# Fitting a helical minibinder to the thioesterase YigI

A surface that mixes greasy side chains with charges and exposed backbone poses a chemical problem. Covering the nonpolar atoms is favorable, but each polar group that loses its water needs a new partner. The medium/long-chain acyl-CoA thioesterase YigI, from Gammaproteobacteria, presents such a site, where a helix lies beside strands and loops. We approach it with a 71-residue minibinder. All structures and binding effects here are computed predictions, with nothing measured in a laboratory.

Target sequence: MGFELVEAGPGSMHGRMVIRDDFMTPIGNMHGGVLSAFCDHMLGTVCYSAMKPGQWAATAEFKINLTAPVVGGVVDAYAEIVNLSRTMAVVRIDLHNNDRVCAVVQGTVMIRDPKPKA

Starting binder: SFFLLQQFIDEWLQLDTDEEPIALAEKYIQKAKEYAEEMIIRNNASPKERREYLRDYRATKKHIEIMLENL

Predicted starting complex, target first:
Amino acid sequence: MGFELVEAGPGSMHGRMVIRDDFMTPIGNMHGGVLSAFCDHMLGTVCYSAMKPGQWAATAEFKINLTAPVVGGVVDAYAEIVNLSRTMAVVRIDLHNNDRVCAVVQGTVMIRDPKPKA
Amino acid sequence: SFFLLQQFIDEWLQLDTDEEPIALAEKYIQKAKEYAEEMIIRNNASPKERREYLRDYRATKKHIEIMLENL
């Protein structure tokens, strides 16, 4: 898999994806679904740095604003929890392609306690 | 590795009050270390590649340690 961790902190994470040719469309832009999958992984994973055992996260929504085409090399994702309550996290992700901003993401992640067993 | 962190999270989500979260974390930190060492040897890693595998291990370890700090 092409996803790796570069750094982790409380409520933050830096991930990196190495771009493969099969991620690319015939016109030379990366498929949006690949970028979306990377963002979803980053959203969920960063939230676990703020959770207790037994809590679980479910992505409610996220939006990607594409600001430049992704053309090869690597994508760096810098995820940060920007607001945290007992039941919800708002996460921002800034994405860079070869040190150039290529996307900005905001997502909402729901945080749940496990149900008591009967 | 990102794969091992996901596996840790999957098991972390299965914990109940009877399981030891510290022991689970120690298990996966050791797995991440062994994975990095294995990849360095298997791929005859250059000094740069070695640093990247170890960086991935340290970031994985740090993420798990932060999860423990939230207990």

Each mutant is made from, and compared with, the best design so far, called the reference. Residues belong to the binder unless marked as the target's.

## Helix 3 and its neighbors

We begin with Arg55 to Leu and Asn70 to Leu, both on helix 3. Arg55 forms a salt bridge with target Glu4 and touches target Val6, while Asn70 hydrogen-bonds to the backbone of target Ser49. With these swaps, the binder is predicted to bind far less strongly. No reliable pose emerges, perhaps because leucine can make neither polar link.

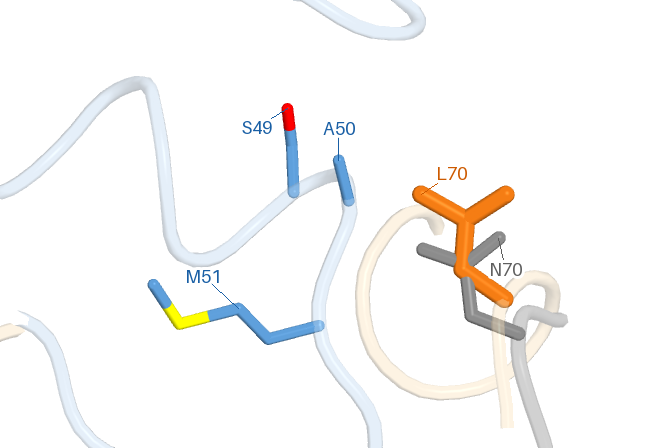
Asn70 (gray) to Leu (orange), overlaid on the earlier pose, beside target Ser49, Ala50 and Met51 (blue). These views use one predicted model apiece and draw its polar contacts as dashes; the description keeps to bonds found in a majority of the models.

The next mutant combines Gln6 to Lys, Asp56 to Phe and Met67 to Leu. Gln6, on helix 1, hydrogen-bonds to target Thr45, Asp56 bonds to the backbone of target Leu5, and Met67 rests on target Tyr48. Predicted binding drops sharply. The binder's placement becomes uncertain, and phenylalanine's inability to replace the aspartate's bond may contribute.

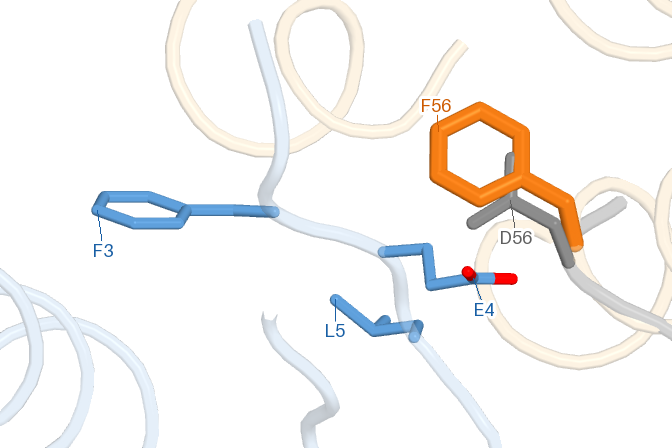
Asp56 to Phe, overlaid on the earlier pose, near target Phe3, Glu4 and Leu5.

Now take Ala59 to Leu with Leu71 to Ala. Ala59 sits against target Leu5, Val6 and Glu7, and the terminal Leu71 touches target Pro53. The computed effect is a large reduction in binding. No dependable complex forms; leucine may crowd the target's strand while alanine gives up packing at the tail.

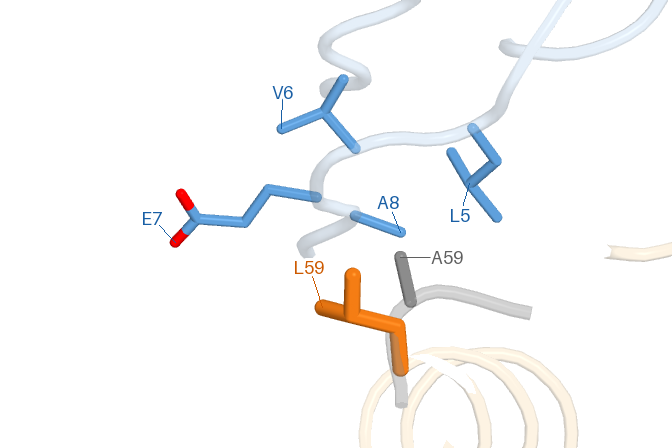
Ala59 to Leu beside target Leu5, Val6, Glu7 and Ala8.

Another mutant carries Ile9 to Tyr, His63 to Thr and Asn70 to Ile. Ile9 touches target Tyr48, and Asn70 bonds to target Ser49. His63 lies centrally among target Ala8, Thr45, Tyr48 and Ser49, bonding to that threonine's backbone. So edited, the binder is expected to bind much less strongly. Its pose is unresolved, though threonine is plausibly too short for the central site. The starting design remains the reference.

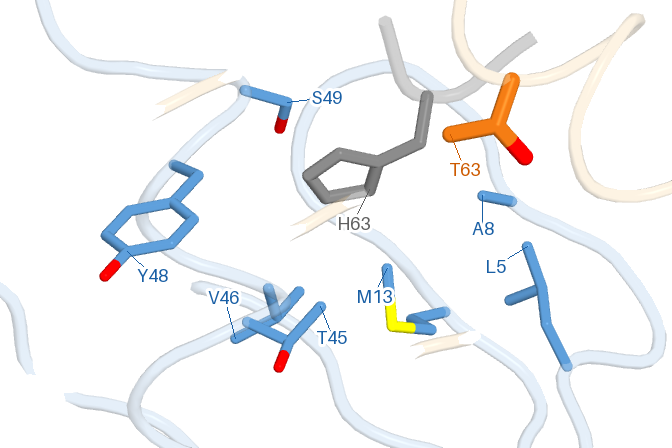
His63 to Thr among target Ala8, Thr45, Tyr48 and Ser49.

## The surface around target Tyr48

Consider Leu13 to Asn with Leu54 to Trp. Leu13, on helix 1, lies against target Tyr48 and Trp56, while Leu54 has no lasting target contact. Predicted binding rises, and this mutant becomes the reference. Asn13 still touches target Tyr48 and now hydrogen-bonds to it, as an amide readily does with tyrosine. Trp54 stays off the interface, so the new bond is the likelier cause, though the swaps are not tested apart.

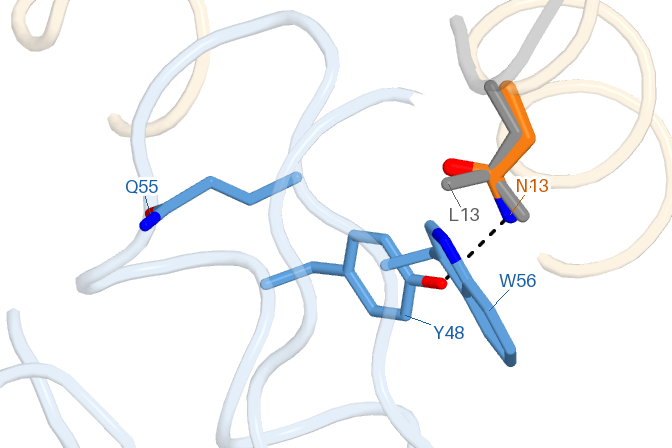
Leu13 to Asn near target Tyr48, Gln55 and Trp56.

Arg55 to Trp and Asn70 to Met replace the salt bridge to target Glu4 and the bonds to the backbone of target Ser49 and Met51. The modelled effect is a large loss of binding. No convincing pose remains, suggesting that nonpolar bulk substitutes poorly for these links.

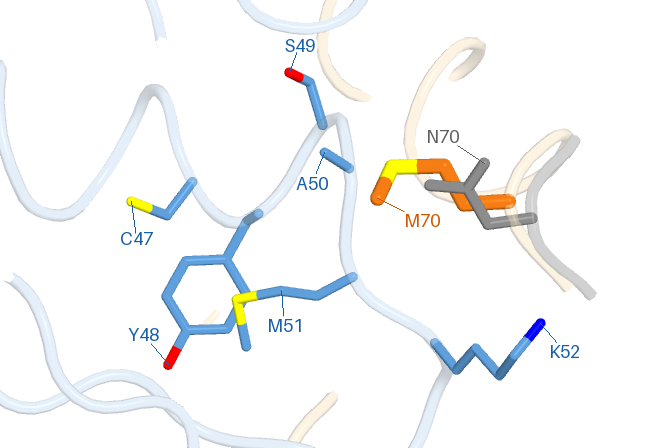
Asn70 to Met, overlaid on the earlier pose, near target Ser49 and Met51.

Next come Pro21 to Arg and His63 to Phe. Pro21, on helix 2, makes no steady contact, and His63 bonds to the backbone of target Thr45. This binder is predicted to bind more strongly, and both swaps are kept. Phe63 gives up the bond but extends its packing to target Met13 and Val46, and Arg21 reaches target Pro53, although Phe2 leaves target Thr45. The central site may prefer nonpolar bulk, but either swap could supply the gain.

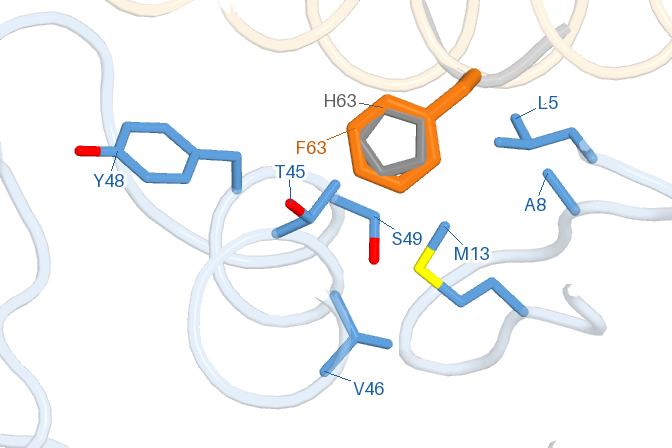
His63 to Phe among target Ala8, Met13, Thr45, Val46 and Tyr48.

Arg55 to Gln, Asn70 to Ile and Leu71 to Arg alter the partners of target Glu4, Ser49 and Pro53, respectively. Computed binding drops steeply. The binder shifts, and none of the new side chains holds a contact, as though helix 3 has lost its moorings.

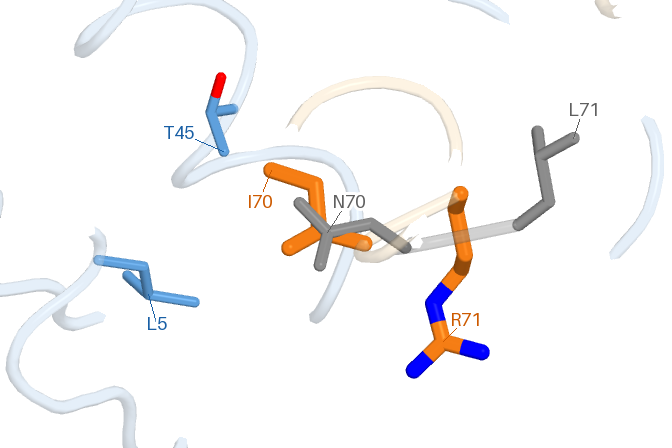
Asn70 to Ile and Leu71 to Arg, with the old binder overlaid on the new pose and target Leu5 and Thr45 drawn.

Leu15 to Val changes a loop residue off the interface, and comes with Phe63 to Met in the central site. The predicted effect is about neutral, so the reference stands. Met63 keeps target Ala8, Thr45, Tyr48 and Ser49 but loses target Met13 and Val46, while Phe2 regains target Thr45. A flexible nonpolar chain seems an adequate substitute for the ring.

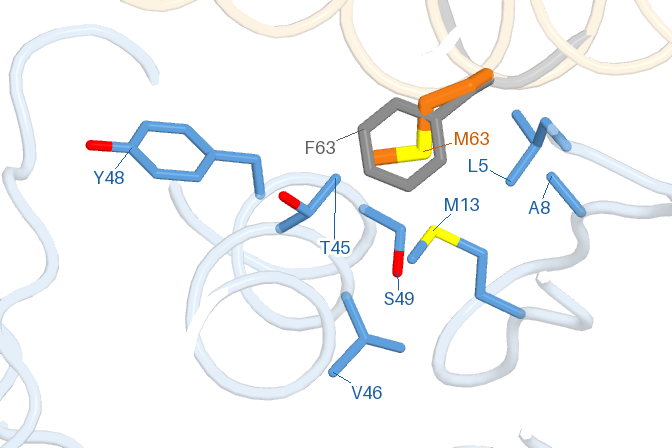
Phe63 to Met among target Ala8, Met13, Thr45 and Val46.

Now combine Arg55 to Ser, Phe63 to Tyr and Met67 to Trp. Arg55 pairs with target Glu4, and the other two touch target Tyr48. The mutant is expected to bind far less strongly. It cannot be placed reliably, so a lost salt bridge and crowding by larger rings remain guesses.

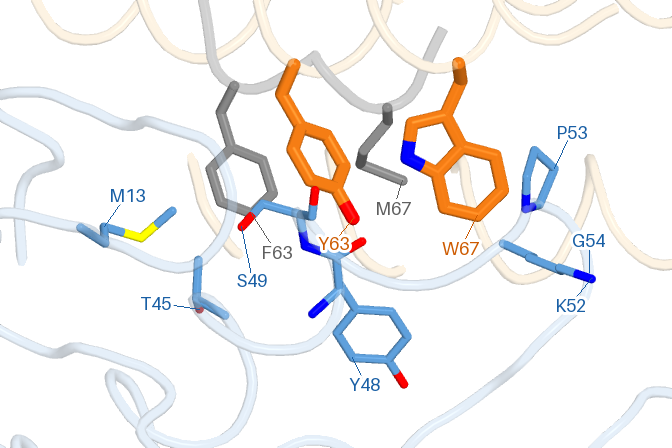
Phe63 to Tyr and Met67 to Trp near target Thr45, Tyr48, Ser49 and Pro53.

## Helix 1 and the rim of the site

Phe63 to Tyr returns, paired with Phe2 to Thr. Phe63 fills the central site, while Phe2 covers a patch including target Phe3, Leu5, Met13, His41 and Met42. Predicted binding drops. Thr2 hydrogen-bonds to target Phe3 and His41 but loses the methionines, and Tyr63 bonds to the target helix's backbone but loses target Val46. The added bonds apparently fail to repay the lost packing and displaced water.

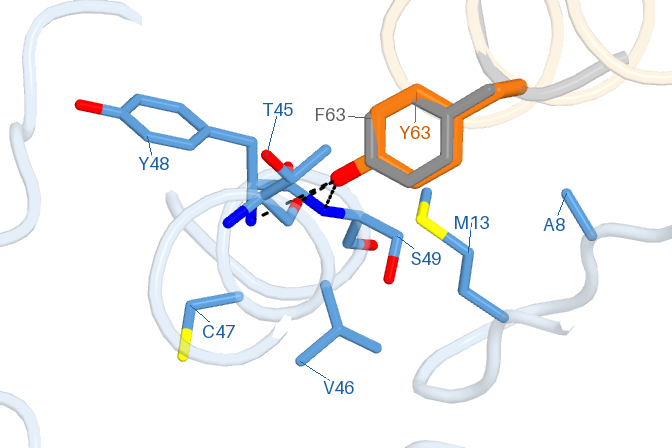
Phe63 to Tyr beside target Thr45, Val46, Tyr48 and Ser49.

Take Leu5 to Ile, Gln6 to His and Arg55 to Phe, whose original side chains meet target Thr45, His41 and Glu4, respectively. The computed effect is a large reduction. His6 bonds to target Thr45, but the binder moves, Ile5 and Phe55 only graze the target, and Asn13 loses target Tyr48. The damage seems to spread beyond the swapped positions.

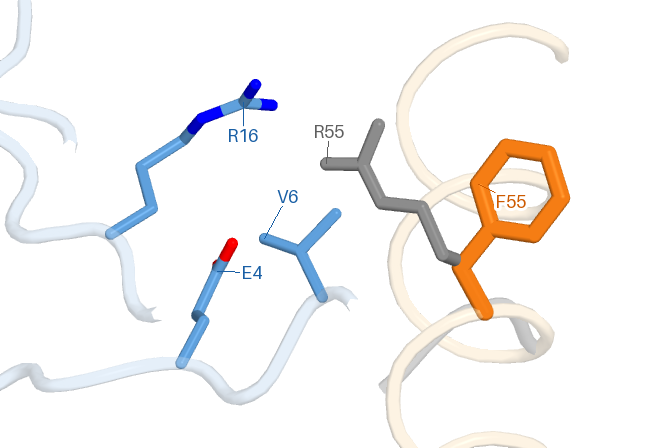
Arg55 to Phe near target Glu4, Val6 and Arg16.

Asp56 to Trp and Ile66 to Tyr put rings on helix 3. Asp56 bonds to the backbone of target Leu5, and Ile66 covers target Gly9, Pro10 and Ser49. This binder is predicted to bind less strongly. Tyr66 keeps the same partners, while binder Trp56 touches target Glu4 and Leu5 without the bond. Phe2 also loses target Leu5, Met13 and Met42, which may add to the cost.

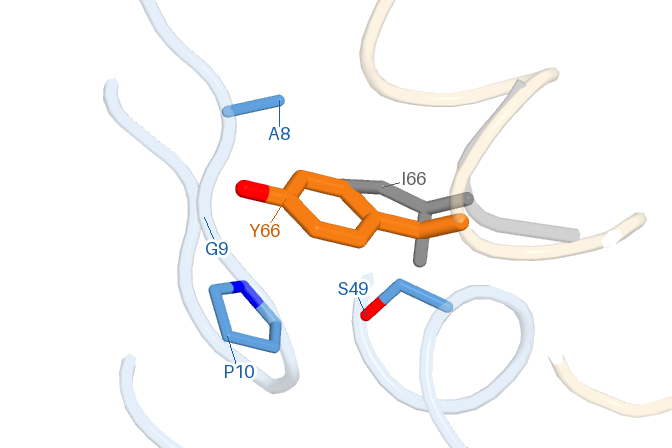
Ile66 to Tyr beside target Gly9, Pro10 and Ser49.

Next are Leu15 to Ile, Ala25 to Gly on helix 2, and Leu71 to Val. Only Leu71 has a steady partner, target Pro53. Modelled binding rises, and all three swaps enter the reference. Val71 keeps that contact, Trp12 gains target Tyr48 and Pro53, and Phe2 regains target Thr45. Helix 1 may settle more snugly, but the contacts do not reveal which swap is responsible.

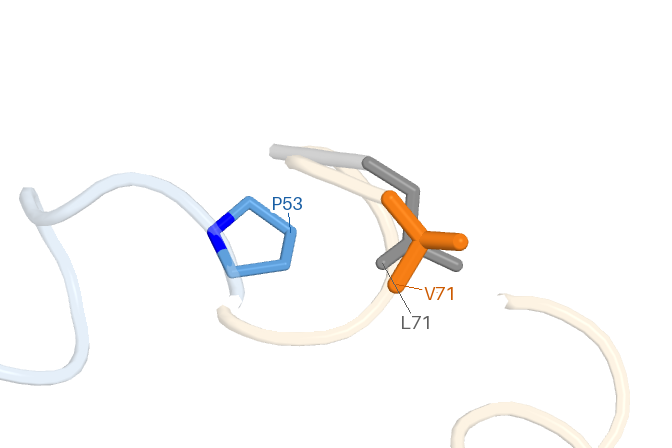
Leu71 to Val beside target Pro53.

## The target's strand and the central site

Phe2 to Val and Arg55 to Val shorten two side chains. Phe2 covers its patch, while Arg55 now touches target Val6 without the salt bridge. The predicted effect is a large reduction. No trustworthy pose is found; valine is probably too small to cover what the phenyl ring does, though either swap may hurt.

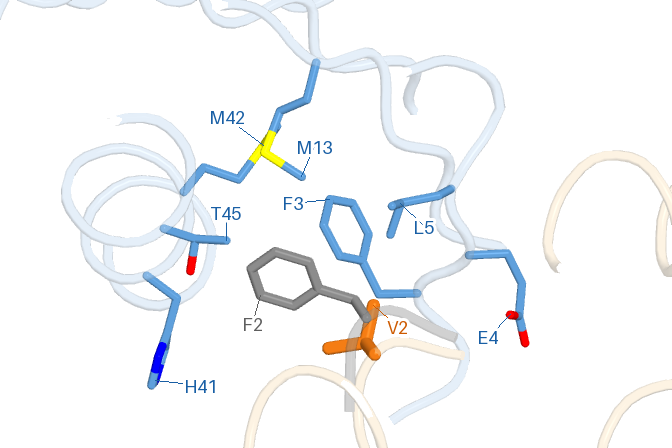
Phe2 to Val, overlaid on the earlier pose, among target Phe3, Leu5, Met13, His41 and Met42.

Ala59 to Ile and Val71 to Tyr enlarge the residues facing the target's strand and its Pro53, respectively. The binder is expected to bind less strongly. Tyr71 keeps the proline, Ile59 reaches target Ala8, and Lys62 gains a salt bridge to target Glu7. However, Phe63 trades target Ala8 and Val46 for target Met13, suggesting that bulk at 59 disturbs the central fit.

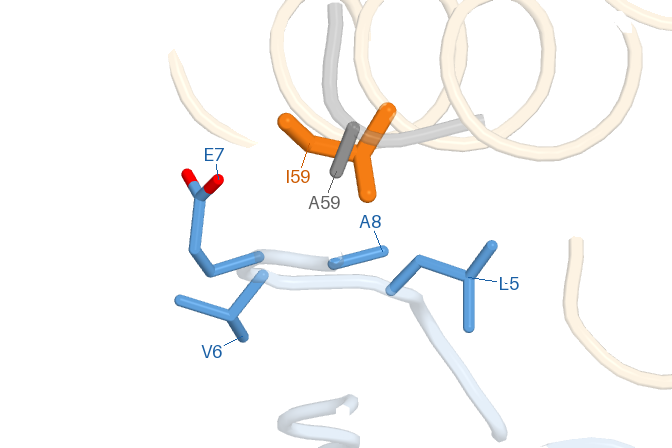
Ala59 to Ile against target Leu5, Val6, Glu7 and Ala8.

Asn13 to Phe and Phe63 to His change two partners of target Tyr48. Computed binding drops sharply. Both lose that tyrosine, as does Trp12. Phe13 touches target Trp56 instead, and His63 bonds to the backbone of target Thr45. Uncovering the tyrosine is a plausible cause.

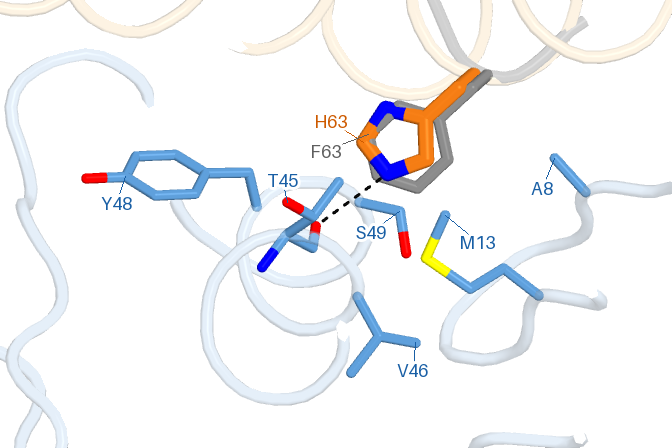
Phe63 to His among target Ala8, Thr45, Val46 and Tyr48.

Consider Glu52 to Ser, Arg55 to Ile and Asp56 to Glu. Glu52 has no steady partner, Arg55 touches target Val6, and Asp56 bonds to the backbone of target Leu5. The predicted effect is a reduction. Ile55 retains the valine contact, but Glu56 loses the bond, perhaps because it is too long. Phe2, Leu5 and Gln6 of the binder also leave target Thr45.

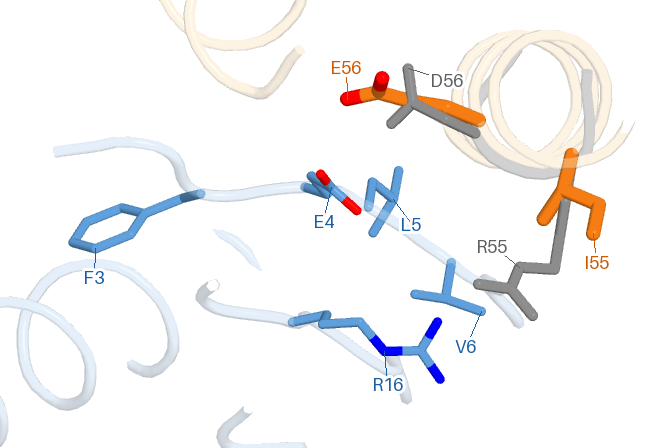
Asp56 to Glu and Arg55 to Ile near target Glu4, Leu5, Val6 and Arg16.

## The whole interface

The best design carries Leu13 to Asn, Leu15 to Ile, Pro21 to Arg, Ala25 to Gly, Leu54 to Trp, His63 to Phe and Leu71 to Val. It is predicted to bind far better than the start, with a confidently modelled interface.

Final binder: SFFLLQQFIDEWNQIDTDEERIALGEKYIQKAKEYAEEMIIRNNASPKERREYWRDYRATKKFIEIMLENV

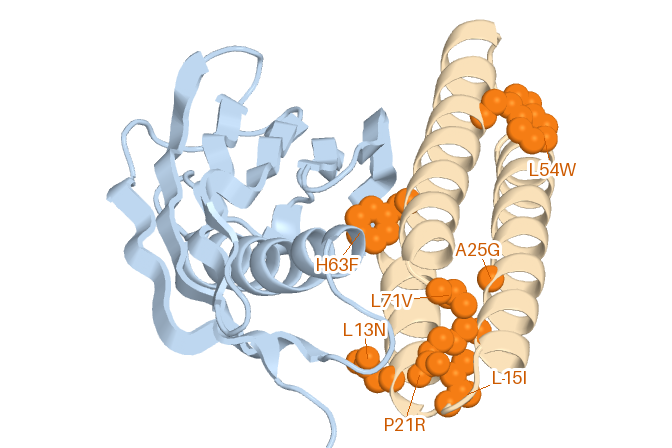
The final complex, with the target pale blue, the binder pale orange and the changed side chains as orange spheres.

The predictions favor two large nonpolar anchors: Phe2 over target Phe3, Leu5 and Met42, and Phe63, or about equally Met, between target Ala8 and the target's helix. Around target Tyr48 they favor packing from Ile9, Trp12 and Met67, plus a hydrogen bond from Asn13. They also favor a small Ala59, a modest nonpolar residue at 71, and short polar side chains, Asp56 and Asn70, that reach the target's backbone. Every mutant lacking Arg55 fares worse, although its salt bridge, absent from the final design, cannot be the whole reason.

The predictions disfavor small or polar residues at the anchors, added bulk at 56 and 59, and nonpolar replacements at 70. Because the swaps always come in groups, each of these preferences is an inference.